# Nanobody variants against Immunity protein 35

Target, Immunity protein 35 from Streptosporangium: MPPHFFHNGPSRDEIIRVAEALQGELALRNIPADVHEVIQGQALVSVYYGLVAHTNGRFIWWISPEPSRGGGLLRTYARSPARAAARLAIHHEVVQSRPLAELTELPHSRSPADLVVARHALRV

Starting nanobody, numbered sequentially along the chain: EVQLVESGGGLVQPGRSLTLSCAASGFTLSGKFSGWYRQAPGKQRELVAAISSLYIRYADSVKGRFTISRDNAKNSIYLQMNSLRPEDTALYYCAAFDSSRLKWYWGQGTQVTVSS

Predicted starting complex, target first:
Amino acid sequence: MPPHFFHNGPSRDEIIRVAEALQGELALRNIPADVHEVIQGQALVSVYYGLVAHTNGRFIWWISPEPSRGGGLLRTYARSPARAAARLAIHHEVVQSRPLAELTELPHSRSPADLVVARHALRV
Amino acid sequence: EVQLVESGGGLVQPGRSLTLSCAASGFTLSGKFSGWYRQAPGKQRELVAAISSLYIRYADSVKGRFTISRDNAKNSIYLQMNSLRPEDTALYYCAAFDSSRLKWYWGQGTQVTVSS
Repeated sequence: MPPHFFHNGPSRDEIIRVAEALQGELALRNIPADVHEVIQGQALVSVYYGLVAHTNGRFIWWISPEPSRGGGLLRTYARSPARAAARLAIHHEVVQSRPLAELTELPHSRSPADLVVARHALRV
Repeated sequence: EVQLVESGGGLVQPGRSLTLSCAASGFTLSGKFSGWYRQAPGKQRELVAAISSLYIRYADSVKGRFTISRDNAKNSIYLQMNSLRPEDTALYYCAAFDSSRLKWYWGQGTQVTVSS
């Protein structure tokens, strides 16, 4: 990677602010979400089981619950909380329509956030 | 156990101001996601303003006229509503999210009516 990716990155507070902005945009759409602690320069925003957004304060990304047309893993990126929330709302509808057993097969990190995501998805 | 109690609603003329208050008990608001929602007759409940640890979000329809704030010592949030319009008429609810229980808490609502 070019060295410019290692310039002074966003502070912890800047990363949290982006994550909370995403949470607020989702709340405008009546979608509850949790913001998790910053770990290794990232905050997590759990929306639903299998739907966890990451941010480094500059970008927001998550694993799409829908595969690419070639069947491969697809990452969705957004540069703003508002754009991320709009796309996450669409994916939130997709994951809500599936049985939980299918959701456990979605790609996700084996981080502490996986436990929170599981509890979030099991809320009725 | 957990209670959110709203106050400050009423009948006011267009262009006037009101301050809503929400006092929480059994749940600490500091650092948590909380805010104000409203519901007008025949409409869905909508977010008016939210406050979290480092961020404040307003609905576009109220931005520049309403201000949310939190007083951690009183475990309370407030909504200062300026330049009120008839379309702001609604039942206003205080809400907070408890991430440890993955549960929303709601108040009973306070009515705001803006009419000449």

All structures here are computer models, and every effect on binding is predicted from them rather than measured.

## Trial 1: p.Ser53Asn

With p.Ser53Asn, the predicted affinity of the binder for the target falls. Ser53, in the binder's CDR2 loop, hydrogen-bonds to target Glu20 through both its backbone and its hydroxyl. Asparagine substitutes a longer amide, but the variant cannot be placed reliably on the target, so what that amide does is unknown. The starting design remains the reference.

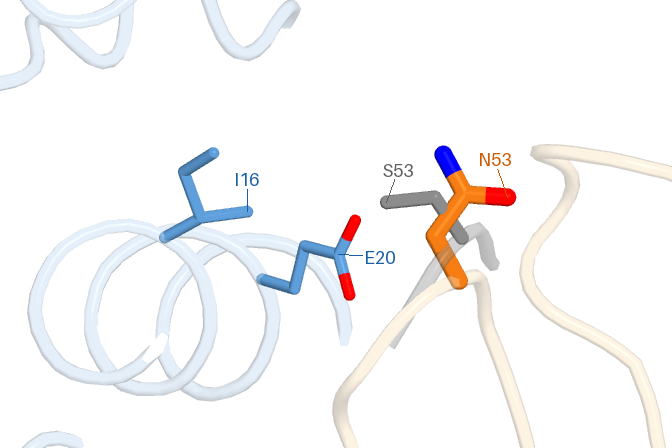
Close-up of p.Ser53Asn, with the old side chain in gray, the new one in orange, and target Ile16 and Glu20 in blue. Only one of the repeated predictions is pictured each time, with dashes for its possible hydrogen bonds; the text counts only contacts that most of the models share.

## Trial 2: p.Tyr55Phe

With p.Tyr55Phe, association with the target is predicted to deteriorate. CDR2 Tyr55 rests against target Glu20 and Ala21 and makes a backbone hydrogen bond to Glu20. Phenylalanine keeps the ring and drops only the hydroxyl, yet the modelled complex becomes uncertain. An uncharged polar group may suit this position beside a charged helix. The mutation is dropped.

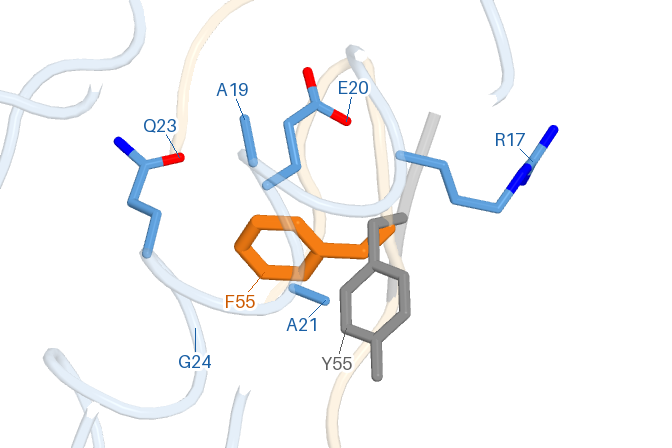
The p.Tyr55Phe variant laid onto the reference pose, near target Arg17, Glu20 and Ala21.

## Trial 3: p.Tyr55Lys + p.Leu102Trp

The p.Tyr55Lys + p.Leu102Trp variant is predicted to bind the target worse. In the reference, binder Tyr55 covers target Glu20 and Ala21, while CDR3 Leu102 lies against target Arg119 and Arg123, with a backbone hydrogen bond to the latter. Lysine brings a charge and tryptophan a much larger ring system. No dependable arrangement emerges, and the two effects cannot be separated. Neither mutation is kept.

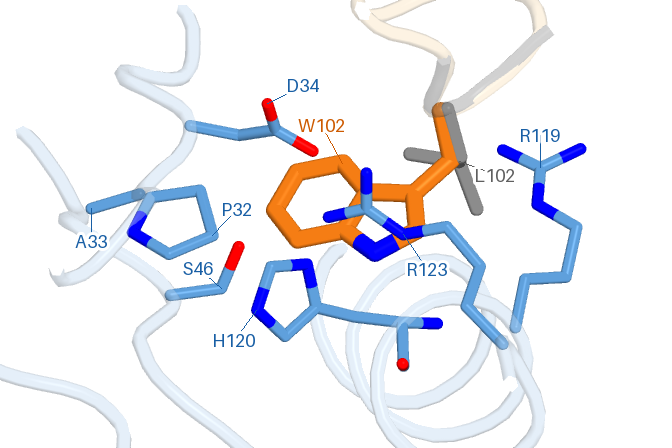
The p.Leu102Trp site, with the variant overlaid on the reference pose beside target Asp34, Arg119 and Arg123.

## Trial 4: p.Phe97Leu

Against the target, p.Phe97Leu makes for a better binder in the predictions. CDR3 Phe97 presses on target Asp34, whereas the smaller leucine only grazes target Gln23, Ala33 and Asp34. Binder Arg57 also loses its packing against target Glu25. These lighter contacts do not explain the gain, though an aromatic ring may be an awkward fit beside the aspartate. This variant becomes the reference.

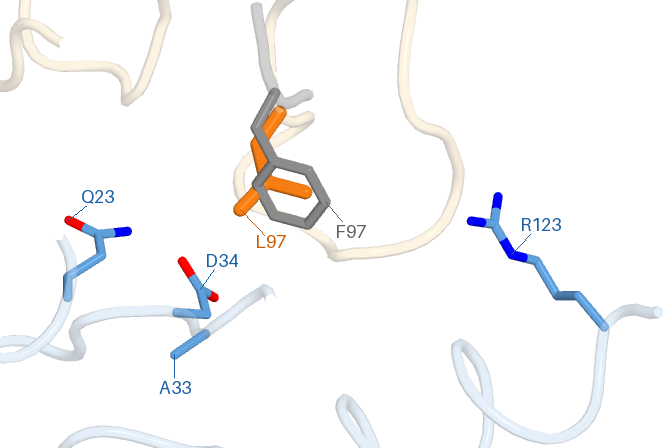
Close-up of p.Phe97Leu with target Gln23, Ala33, Asp34 and Arg123.

## Trial 5: p.Phe33Tyr

The binder bearing p.Phe33Tyr is expected to engage the target far less tightly than the reference does. CDR1 Phe33 sits against Gln23 and Ala27 on the target helix. With tyrosine, the binder has no well-defined placement. A plausible reading is that the ring fits closely here, leaving an added hydroxyl without room or a hydrogen-bond partner. Phe33 stays.

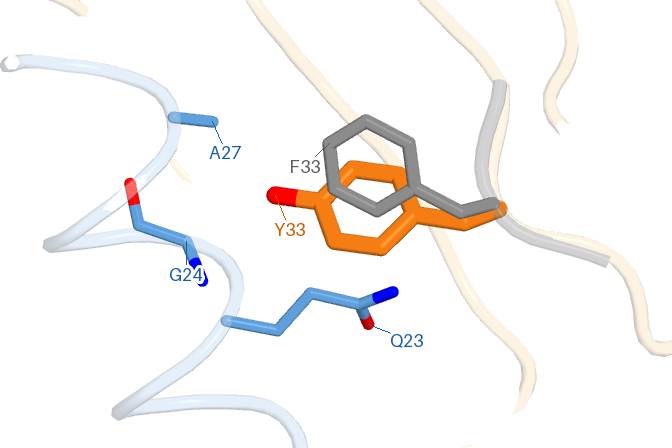
The p.Phe33Tyr variant superimposed on the reference pose, with target Gln23, Gly24 and Ala27.

## Trial 6: p.Leu54Thr + p.Leu102Arg

Judged against the reference, p.Leu54Thr + p.Leu102Arg confers greatly diminished predicted binding. CDR2 Leu54 contacts target Asp13 and Ile16 and bonds to Glu20 through its backbone, while CDR3 Leu102 leans on target Arg119. The variant's contacts cannot be assigned with confidence. Threonine offers Ile16 less nonpolar surface, and arginine could be repelled by Arg119, so either or both may be responsible. Both leucines are retained.

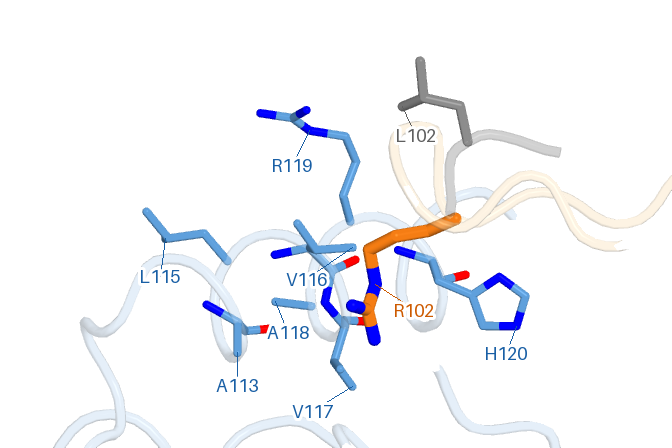
The p.Leu102Arg site, with the variant laid onto the reference pose near target Val116, Val117, Arg119 and His120.

## Trial 7: p.Ser52Tyr + p.Ser53Lys

With p.Ser52Tyr + p.Ser53Lys, the computed affinity falls sharply. Both CDR2 serines hydrogen-bond to target Glu20, and Ser52 also nestles against it. The variant finds no convincing position on the target. Two large side chains probably disturb the loop's close fit around the carboxylate, although the share of each is unresolved. The reference is unchanged.

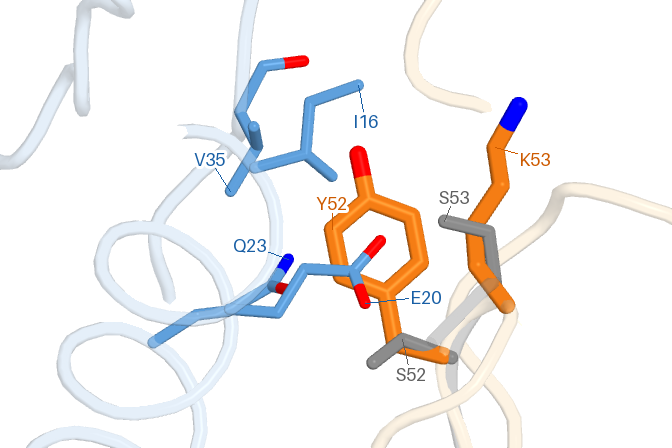
The p.Ser52Tyr + p.Ser53Lys variant overlaid on the reference pose, with target Ile16, Glu20, Gln23 and Val35.

## Trial 8: p.Ser52Val

With p.Ser52Val, the modelled association deteriorates severely. Valine is only modestly larger than serine, but it is branched and has no hydroxyl to offer target Glu20. The resulting complex is too uncertain to show new contacts. This single mutation suggests that binder position 52 depends on its hydrogen bond, its small size, or both. Ser52 is kept.

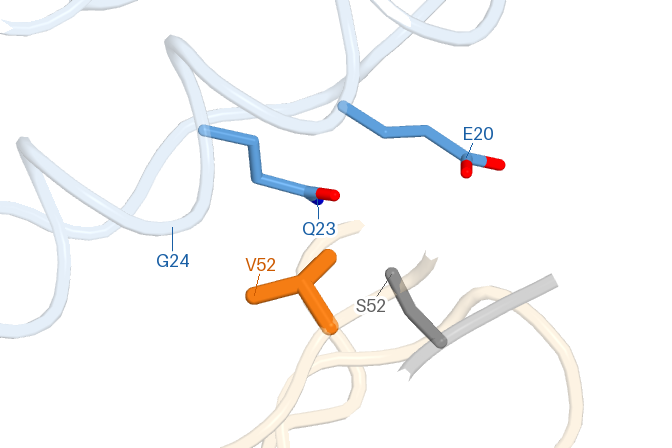
Close-up of p.Ser52Val with target Glu20, Gln23 and Gly24.

## Trial 9: p.Ser53Arg + p.Tyr55Asn

The p.Ser53Arg + p.Tyr55Asn variant is predicted to bind the target better. Binder Arg53 gives up the serine's side-chain hydrogen bond to target Glu20 but keeps the backbone one. Binder Asn55 preserves the tyrosine's backbone bond to Glu20 and its packing against Glu20 and Ala21. Between them, Leu54 gains contact with target Arg17.

A positive charge may suit this acidic stretch of helix, and asparagine keeps position 55 polar and neutral, but neither mutation can be credited alone. Both join Leu97 in the new reference.

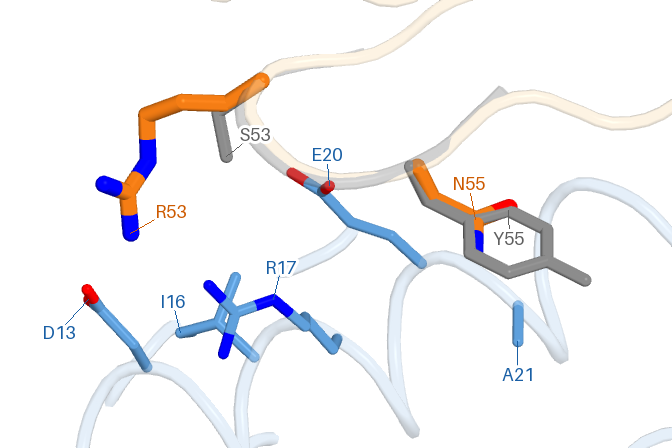
Close-up of p.Ser53Arg + p.Tyr55Asn with target Asp13, Ile16, Arg17, Glu20 and Ala21.

## Trial 10: p.Arg101Ile

Against the target, p.Arg101Ile is expected to make for a much worse binder. CDR3 Arg101 only brushes target His120 and Arg123, and isoleucine makes no lasting contact. So small a change in contacts does not account for so large a loss. A branched, nonpolar residue might alter the shape of the loop. Arg101 remains.

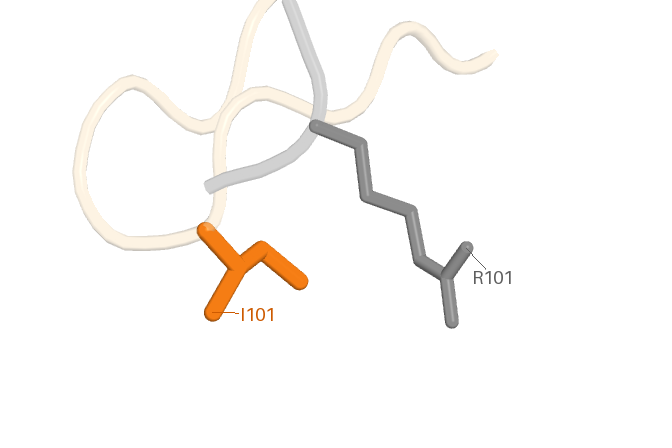
Close-up of p.Arg101Ile, with the old binder laid onto the new pose and no target residue near enough to draw.

## Trial 11: p.Asp98Gln

The binder bearing p.Asp98Gln is predicted to engage the target more tightly than the reference does. Neither residue at this CDR3 position touches the target consistently. Elsewhere, framework Arg45 gains a backbone hydrogen bond to target Asn30, and binder Leu102 gains contact with target Ser46. The benefit therefore appears indirect, perhaps because removing a negative charge lets CDR3 settle differently. Gln98 is carried forward in the reference.

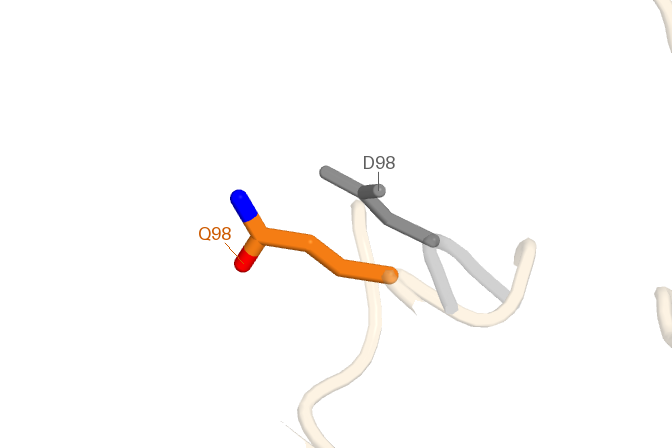
Close-up of p.Asp98Gln, with no target residue within drawing range.

## Trial 12: p.Arg57Trp

Judged against the reference, p.Arg57Trp confers diminished binding in the predictions. CDR2 Arg57 lies along target Gly24 and Leu28 and forms a salt bridge with Glu25. Tryptophan instead contacts target Glu20, Ala21 and Gly24. The new ring packing apparently fails to repay the loss of the charge pair and the Leu28 contact. The reference keeps Arg57.

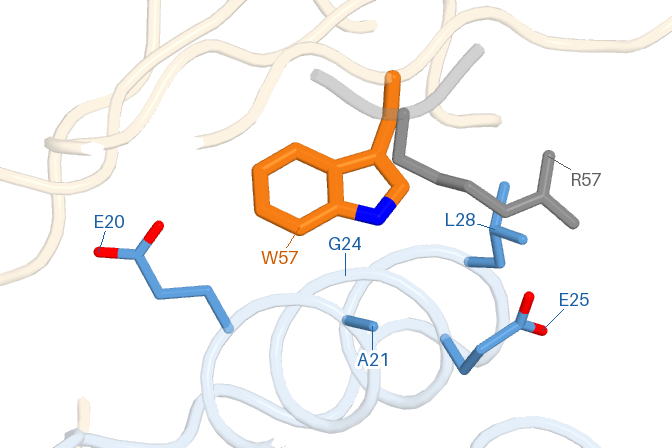
Close-up of p.Arg57Trp with target Glu20, Ala21, Gly24, Glu25 and Leu28.

## Trial 13: p.Arg53Leu + p.Leu97Tyr

With p.Arg53Leu + p.Leu97Tyr, predicted affinity drops steeply. In the current reference, binder Arg53 forms a salt bridge with target Asp13. Leucine trades this for contact with target Ile16, keeping the backbone bond to Glu20. Binder Tyr97 meets target Asp34, as Leu97 now does.

Elsewhere, framework Tyr37 loses its hydrogen bond to the backbone of target Ala27, and binder Leu102 loses target Ala33 and Asp34. The missing charge and the return of a ring at position 97 may both contribute. The pair is discarded.

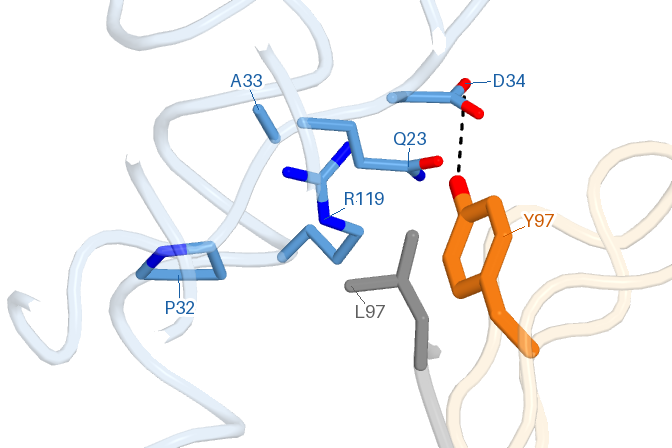
Close-up of p.Leu97Tyr with target Gln23, Pro32, Ala33, Asp34 and Arg119.

## Trial 14: p.Ser52Asn

With p.Ser52Asn, association with the target is computed to weaken. Binder Asn52 still touches target Glu20, but hydrogen-bonds to its backbone and to target Gln23, replacing the serine's bond to the Glu20 side chain. Binder Phe33 loses contact with target Gly24, and binder Leu102 with target Ser46. The larger amide may nudge the binder out of its fit despite the new bonds. Ser52 stays.

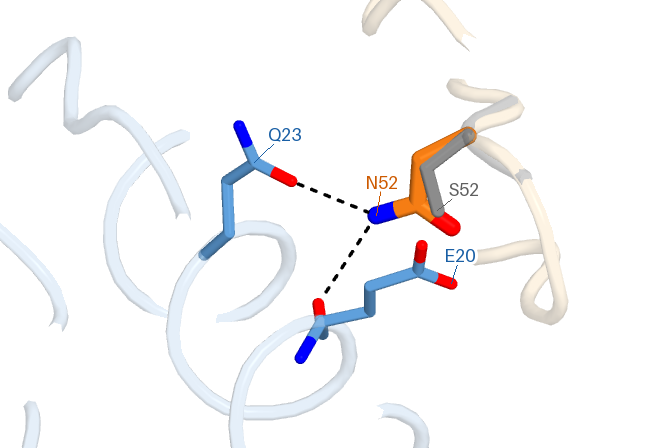
Close-up of p.Ser52Asn with target Glu20 and Gln23.

## Trial 15: p.Asn55Gln

The p.Asn55Gln variant is predicted to bind the target about as well as the reference. Binder Gln55 keeps the asparagine's packing and backbone bond at target Glu20. Its longer side chain also reaches target Arg17 and Ala21 and hydrogen-bonds to the Arg17 backbone. The cost of ordering a more flexible side chain may offset these additions. Asn55 is retained.

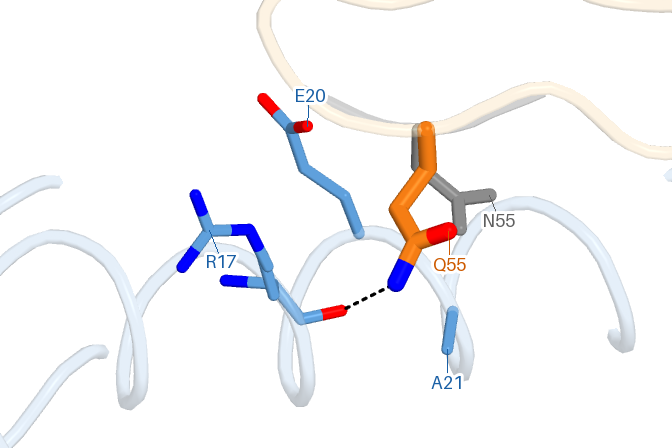
Close-up of p.Asn55Gln with target Arg17, Glu20 and Ala21.

## Trial 16: p.Ser99Thr

Against the target, p.Ser99Thr makes for essentially unchanged predicted binding. Serine and threonine at this CDR3 position both just skim target Asp34. Neighbouring binder Ser100 gains a backbone hydrogen bond to Asp34, with no evident benefit. The extra methyl group seems to be tolerated at this light contact, and the reference stands.

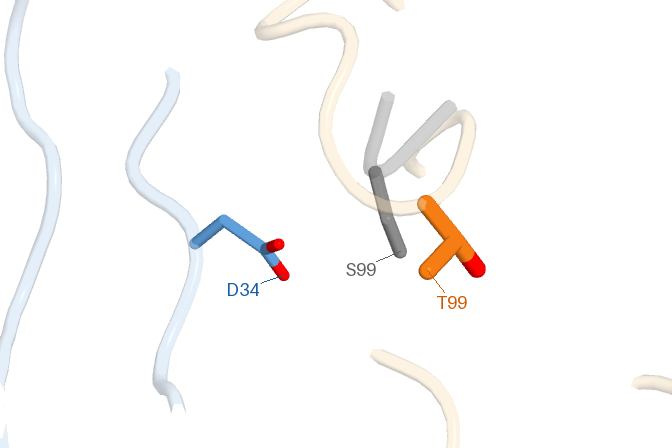
Close-up of p.Ser99Thr with target Asp34.

## Final design

The best-ranked design is the reference from trial 11, carrying p.Ser53Arg + p.Tyr55Asn + p.Phe97Leu + p.Asp98Gln. It is predicted to bind far better than the start, and its interface is modelled with confidence.

Final sequence: EVQLVESGGGLVQPGRSLTLSCAASGFTLSGKFSGWYRQAPGKQRELVAAISRLNIRYADSVKGRFTISRDNAKNSIYLQMNSLRPEDTALYYCAALQSSRLKWYWGQGTQVTVSS

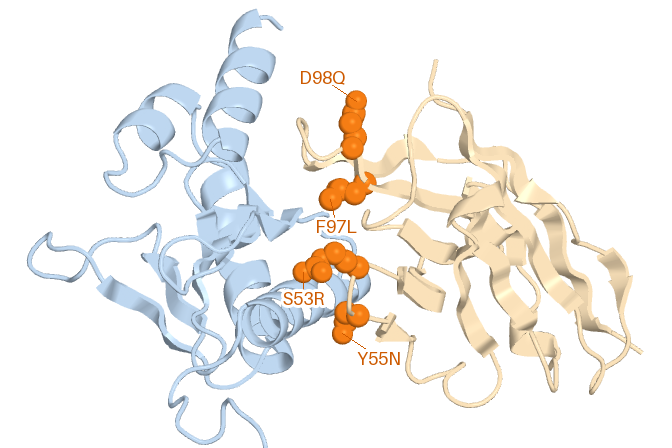
The whole final complex, with the target in pale blue, the binder in pale orange, and side chains that differ from the start as orange spheres.

## What this target wants from a binder

The predictions favor a CDR2 loop that surrounds target Glu20 with hydrogen bonds, from the Ser52 hydroxyl and the backbone of positions 53 to 55. On either side, binder Arg53 and Arg57 pair with target Asp13 and Glu25. Binder Leu54 supplies nonpolar packing near target Ile16, and a neutral amide, asparagine or glutamine, suits position 55.

Further along the helix, the favored design lays Phe33 over target Gln23, Gly24 and Ala27. Framework Tyr37, Arg45 and Leu47 add contacts from target Ala27 to Asn30, and CDR3 Trp104 meets target Pro32, though these four are untested. Elsewhere in CDR3, the predictions prefer leucine at 97, glutamine over aspartate at 98, and arginine over isoleucine at 101. Binder Leu102 rests among target Ala33, Asp34, Ser46, Val47 and Val117.

The predictions argue against enlarging binder Ser52, adding a hydroxyl to Phe33, placing asparagine at 53 or phenylalanine at 55, and using aromatic rings at 57 or 97. Replacing Leu54 or Leu102 also looks unfavorable, although that evidence comes only from paired mutations.